A single alanine on a helix of the target lies at the middle of this site, surrounded by leucines, arginines and acidic residues. The target is a DNA-binding MarR family transcriptional regulator from Pseudonocardiaceae, possibly one domain of it, and the binder is an 83-residue minibinder.

Target: MSDYVDPAERPLPPTALRRLVSWQLSQAGARSHQLVAGKLAAEGLRKHHHAVLAALLEFGGMTQAELGRRLGVDRSDMVAIINALEAEHLVRRNPDPEDRRRNIVVATSETARVLARTDVLVDEANAELLAELSGAEREQLYDLLVRITRMPAR

Starting binder: GAEEVLRMVEDLIQEIEDDLAGTDNFDIKNRKRRSLIILKFLRKKVRQAKAAGDEKETEEVKIMRLAVKEIYEPHLALLEAAA

The predicted pose of the binder on its target:
Amino acid sequence: MSDYVDPAERPLPPTALRRLVSWQLSQAGARSHQLVAGKLAAEGLRKHHHAVLAALLEFGGMTQAELGRRLGVDRSDMVAIINALEAEHLVRRNPDPEDRRRNIVVATSETARVLARTDVLVDEANAELLAELSGAEREQLYDLLVRITRMPAR
Amino acid sequence: GAEEVLRMVEDLIQEIEDDLAGTDNFDIKNRKRRSLIILKFLRKKVRQAKAAGDEKETEEVKIMRLAVKEIYEPHLALLEAAA
């Protein structure tokens, strides 16, 4: 459950917090998480399950250890995620030809269908989050956030 | 079959790439970029199926066709709205 509470449903937070950009970022993040989680649930997906599929589709097959490092997900959680995705036929485990003691996880063609649909749903969640902003303001916000998170631009 | 799906994917990639430079809307441009990532994955899968000599309508080819359609239909709606 997200920590986000609709501002109309709670007492005004103190100015000591509301004045901080970092606090506002935390509140926006919590709201974003709630909106995105709701949309992904319509496809039966949780956030980390979706992230695994997205990584495999974009970057190609990789080991469970590589996925864990890329996504910041610990080993036991990653095993559970991969098992669930394999049961849904969204990923496959293939033996690593370089090291038979491990598997390369690959996305299936069904993952492309799931991500095509969830991309639309995630865009809807993002549009709802940013509804009060113009297109120019959304672009500016993105550029500012990339600078403070130190991520590569898209 | 696989040949048909490959043409669909390659045509849609080209259409989106051609249209991307002229797209000023931040959200629409982002949607097109994400669609390209998925389409390039599909292109690779379809090329593999074609190279294997599978020209018939396998289950995997059917899944890939549906994936292309699920990208294409929202893209087409965006073009119609812009007109």

Every structure and every effect on binding here is computed, and none is measured. The binder meets the target through its second and third helices, with I38, F41, L42 and A67 gathered around that alanine, target A112. Each step alters the baseline, the best design so far.

If F26I is made, the binder is predicted to bind the target worse. On the second helix, binder F26 lies against target R138, E139, Y142 and R154. Isoleucine reaches only R154, and binder E70 also stops packing against target R117. The broad ring probably spans a surface that a shorter, branched side chain cannot.

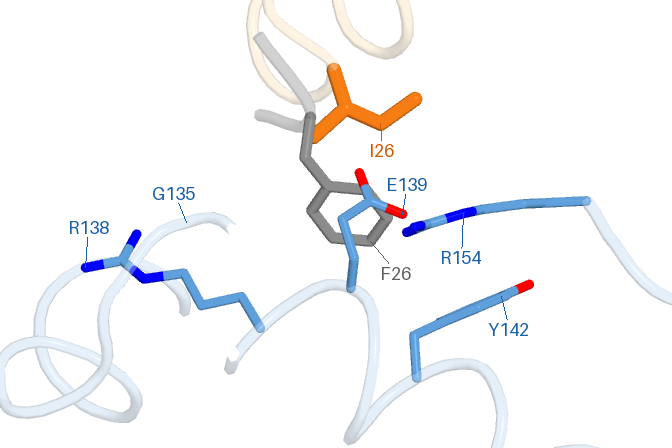
F26I beside target R138, E139, Y142 and R154, with the old side chain gray, the new one orange and target residues blue. Here and below, any dashes link polar atoms that lie close in one sampled model; the description keeps to bonds found in a majority of the models.

Variant L66F shows a computed loss in affinity. Both side chains rest on target R113 from the third helix, so the ring finds no new partner. Elsewhere some contacts form, including a hydrogen bond from binder K45 to the backbone of target A107, while others go, including binder I38 on target A112 and binder F41 on target T108. The extra bulk may unsettle the central packing.

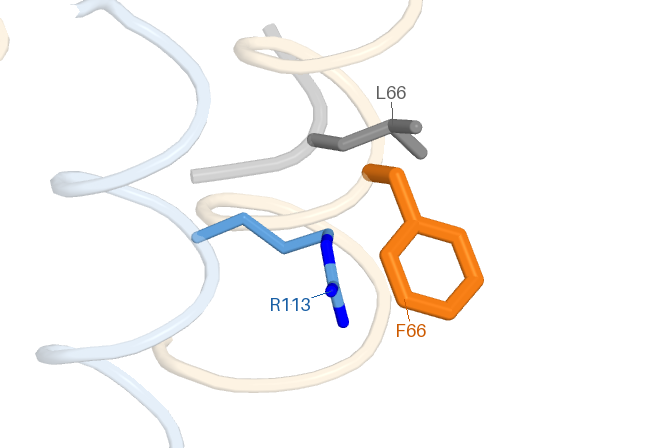
L66F with target R113.

The F41M/I63Q mutant is expected to bind much less avidly than the baseline. Binder F41 ordinarily nestles among target L57, A107, T108 and A112, and binder I63 leans on target S109. The variant has no reliable placement on the target. Trading a rigid ring for a flexible chain could be costly, but the two swaps cannot be separated.

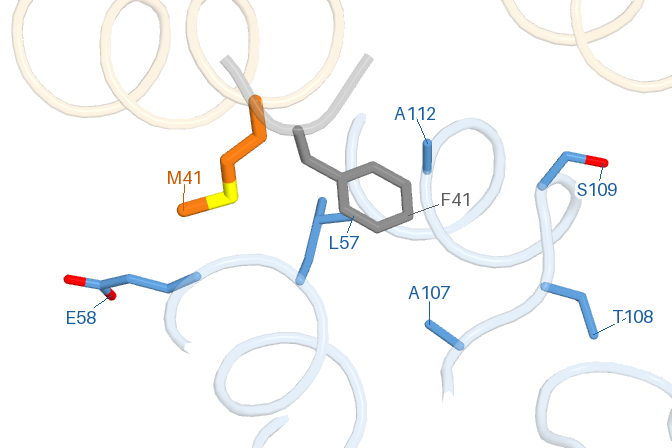
F41M with target L57, A107, T108 and A112.

Scoring R33Y/I37Y suggests much poorer predicted binding. On the second helix, Y33 replaces a like-charge approach to target R154 with packing, and Y37 trades packing on target E58 for a hydrogen bond to target D119. However, the salt bridges from binder R31 to target D123 and binder R34 to target D119 both break. Those charge pairs may be worth more than anything the tyrosines add.

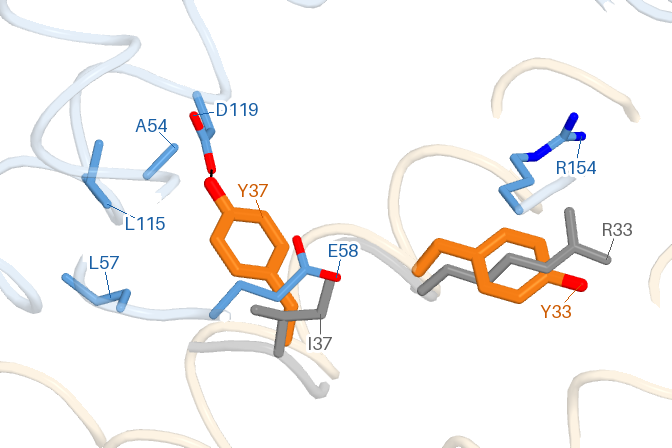
R33Y/I37Y with target E58, D119 and R154.

With N30T/L42K, the binder is predicted to bind far worse. In the baseline, binder N30 hydrogen-bonds to target R154 and binder L42 covers target A112, but the variant cannot be placed with confidence. A charge against the alanine's methyl group is a plausible cause, though the shorter side chain at position 30 may contribute.

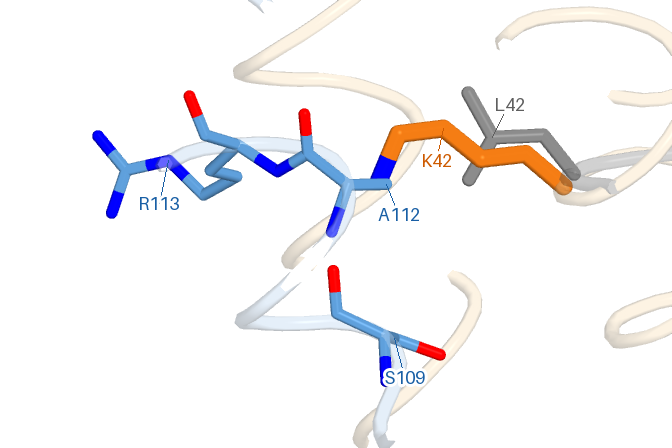
L42K, laid onto the earlier design's pose, with target S109, A112 and R113.

Variant F41L/A67Y gives a large computed loss in affinity, and the binder shifts on the target. Binder L41 leaves the phenylalanine's site for target E58. Binder A67 sat against target A112 and R113, whereas Y67 spreads over L57, A112, L115, A116 and D119, hydrogen-bonding to the last. Binder I38 loses target A112 and L115. The tyrosine's contacts seem to displace existing packing, although either swap could drive the loss.

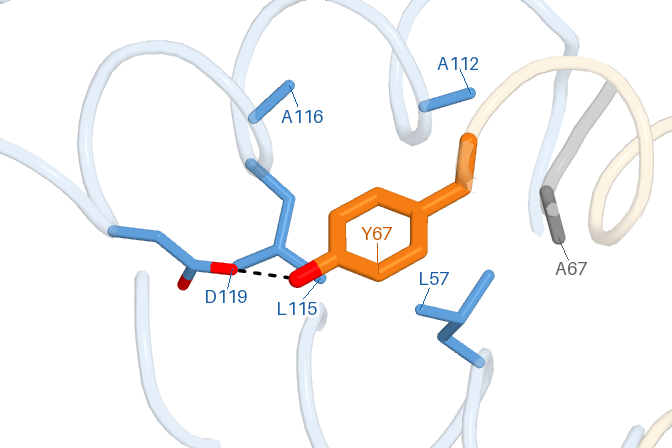
A67Y, with the old binder laid onto the new pose, among target L57, A112, L115, A116 and D119.

The I37D mutant is expected to bind less avidly than the baseline. Binder I37 packs against target E58, while aspartate only grazes target L57. Binder K45 gains a hydrogen bond to the backbone of target A107. The swap gives up nonpolar surface and brings a negative charge near a glutamate, both likely penalties.

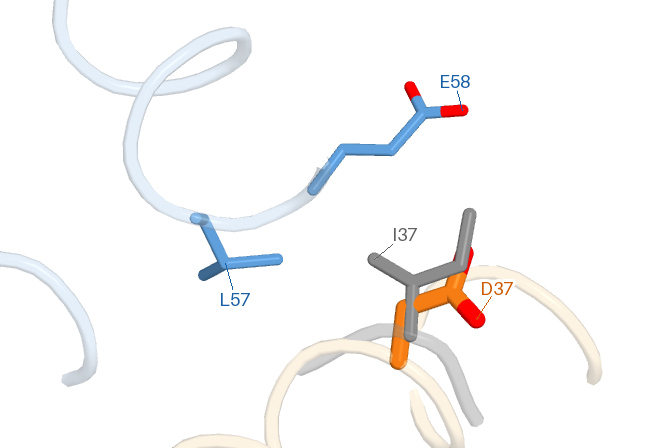
I37D with target L57 and E58.

Scoring D27E suggests essentially unchanged predicted binding. Either acid on the second helix forms a salt bridge with target R138, whose flexible side chain presumably accommodates the extra length. Binder E70 loses its bridge to target R113 at no evident net cost. The baseline remains the starting design.

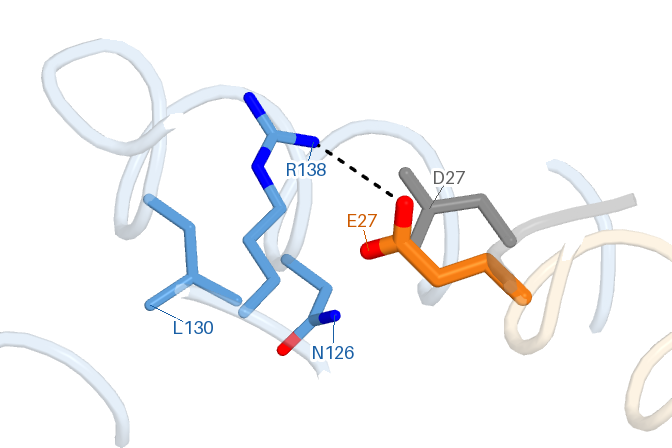
D27E with target N126, L130 and R138.

If I63T is made, the binder is predicted to bind better. On the third helix, threonine keeps the isoleucine's contact with target S109 and adds one with R113. It is similarly branched but smaller and carries a hydroxyl, which may suit this polar patch. I63T joins the baseline.

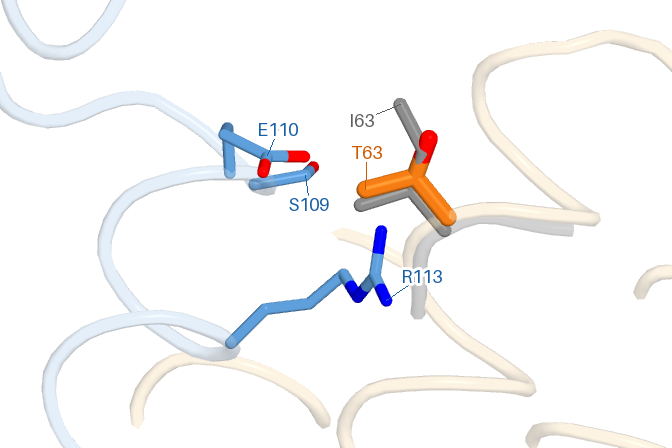
I63T with target S109, E110 and R113.

Variant F41N shows a steep computed drop in affinity. The binder's ring on target L57, A107, T108 and A112 is gone, and no dependable pose emerges. This swap isolates position 41, and a small polar amide probably cannot cover the largely nonpolar surface there.

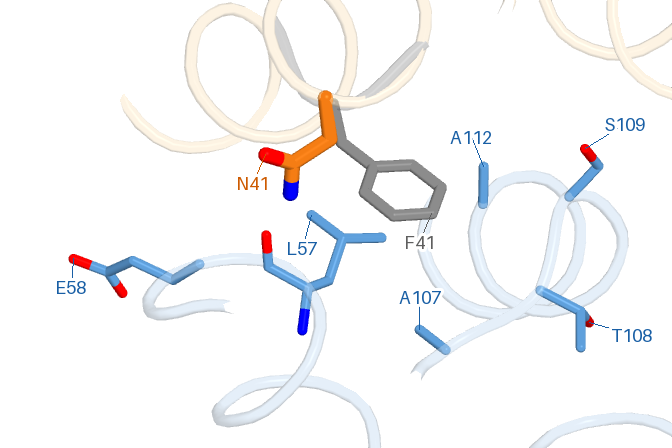
F41N, laid onto the earlier design's pose, with target L57, A107, T108 and A112.

The T63E mutant is expected to bind less avidly than the baseline. Glutamate gives up the threonine's packing on target S109 and R113 and hydrogen-bonds to S109, while binder E60 loses its own bond to that serine. The new acid also sits near target E110, so repulsion likely adds to the cost of lost packing.

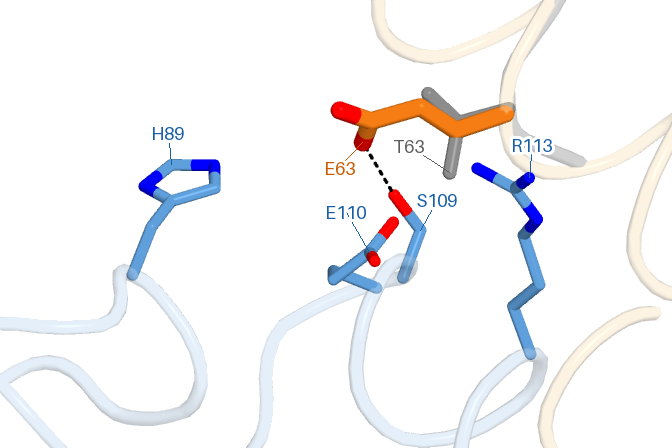
T63E with target S109, E110 and R113.

Scoring K45I suggests much poorer predicted binding. Binder K45, on the second helix, only brushes target A107 and S109. Isoleucine packs against S109, and binder R33 gains packing on target R154. These contacts do not explain the loss.

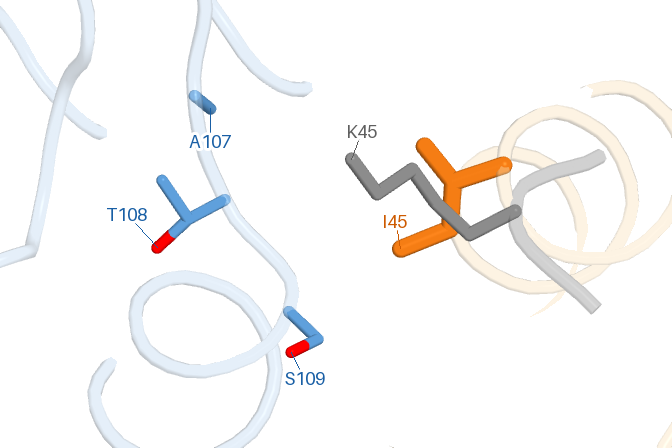
K45I with target A107, T108 and S109.

With D27E/R34K, the binder is predicted to bind far worse. Binder E27 keeps the bridge to target R138. Binder R34 packs on target D119 and bridges both D119 and D123, but lysine retains only the D123 bridge. Binder T63 also loses target R113. Since D27E alone made little difference on the earlier baseline, R34K is the likelier cause, perhaps because arginine's broad charged group serves two acids better.

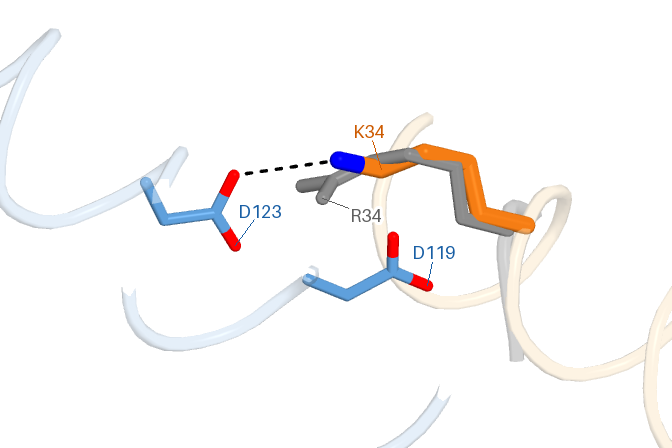
R34K with target D119 and D123.

Variant F26H/F41L gives a large computed loss in affinity. It removes two binder phenylalanines, one lying on target E139 and Y142 and the other in the site beside target L57, and the pose becomes uncertain. The loss fits earlier steps at both positions, but neither swap can be singled out.

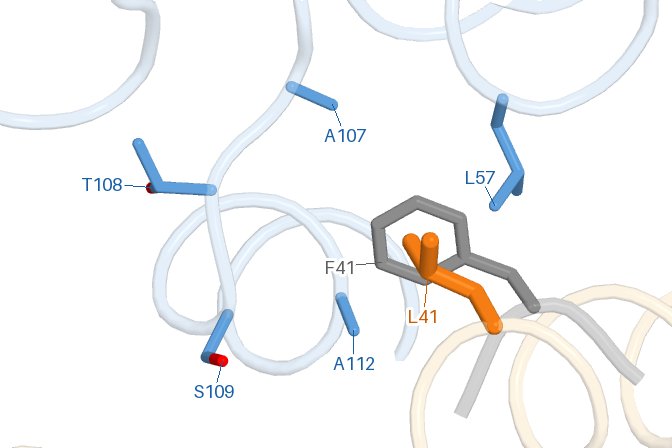
F41L with target L57, A107, T108 and A112.

The A67L mutant is expected to bind much less avidly than the baseline. Alanine fits against target A112 and R113, while leucine sits on S109 and R113. Binder T63 loses both of those residues and binder L66 loses R113, though binder K45 gains a hydrogen bond to the backbone of target A107. As with tyrosine here, a larger side chain seems to crowd out other contacts.

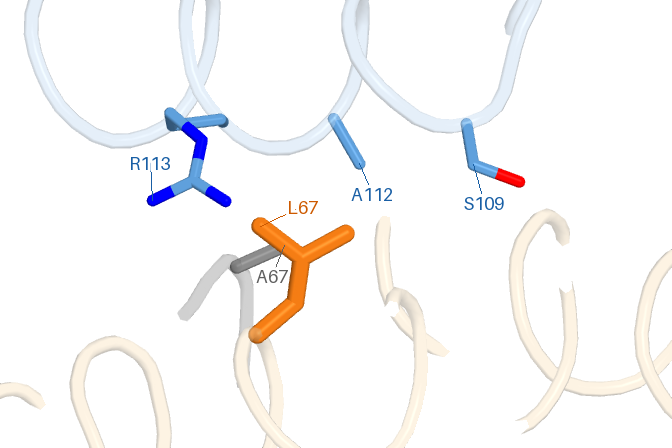
A67L with target S109, A112 and R113.

Scoring K32S/K45L suggests better predicted binding, and both swaps join the baseline. Binder position 32 makes no lasting target contact before or after, while L45 packs on target S109. The gain comes despite lost bridges from binder D27 to target R138 and binder R34 to target D123, and lost packing of binder I38 on target A116. Isoleucine also reached S109, so that contact alone is no explanation. Leucine may fit the helix better, or K32S may help indirectly.

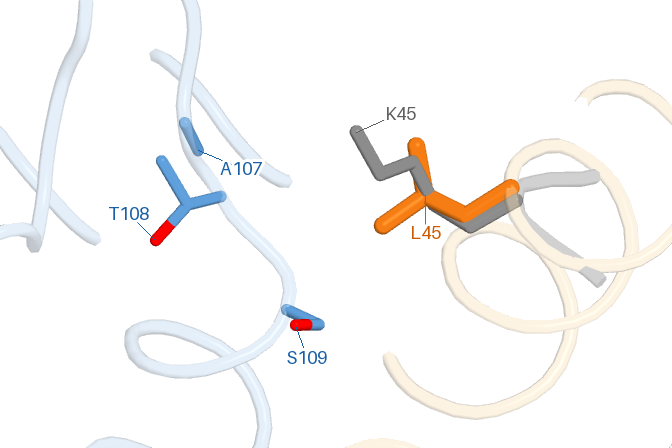
K45L with target A107, T108 and S109.

The best design overall is K32S/K45L/I63T, predicted to bind far better than the start. In its confidently modelled interface, binder T63 also hydrogen-bonds to target E110.

Final binder: GAEEVLRMVEDLIQEIEDDLAGTDNFDIKNRSRRSLIILKFLRKLVRQAKAAGDEKETEEVKTMRLAVKEIYEPHLALLEAAA

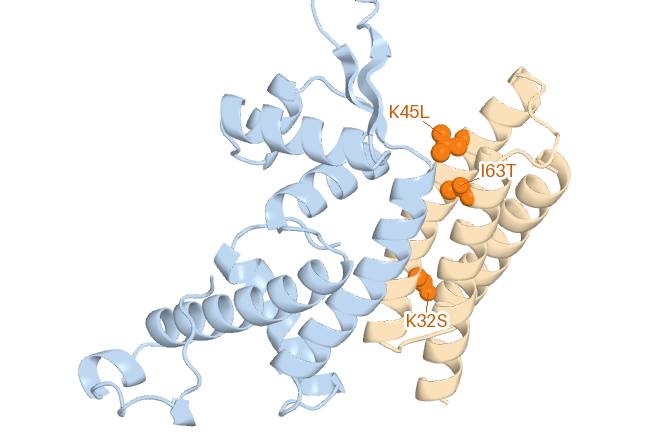
The final complex, with the target pale blue, the binder pale orange and side chains that differ from the start as orange spheres.

The predictions favor a snug nonpolar center over target L57, A112 and L115, with phenylalanine at binder 41 and alanine at 67, flanked by I38, L42 and L66. They prefer a second phenylalanine at binder 26, against target E139 and Y142, and isoleucine at 37, against target E58. Near target S109 they favor a small, uncharged threonine at binder 63, and leucine at 45, though that was tried only with S32.

Around the center, the favored designs pair opposite charges: binder R31 and R34 with target D123 and D119, and binder E70 with target R113 and R117. Either acid serves at binder 27. The predictions argue against replacing either phenylalanine, adding bulk at binder 66 or 67, putting isoleucine at 45, and bringing acids near target E58 or E110. Lysine at binder 34 or 42 is also suspect, though each appeared only in a pair of swaps.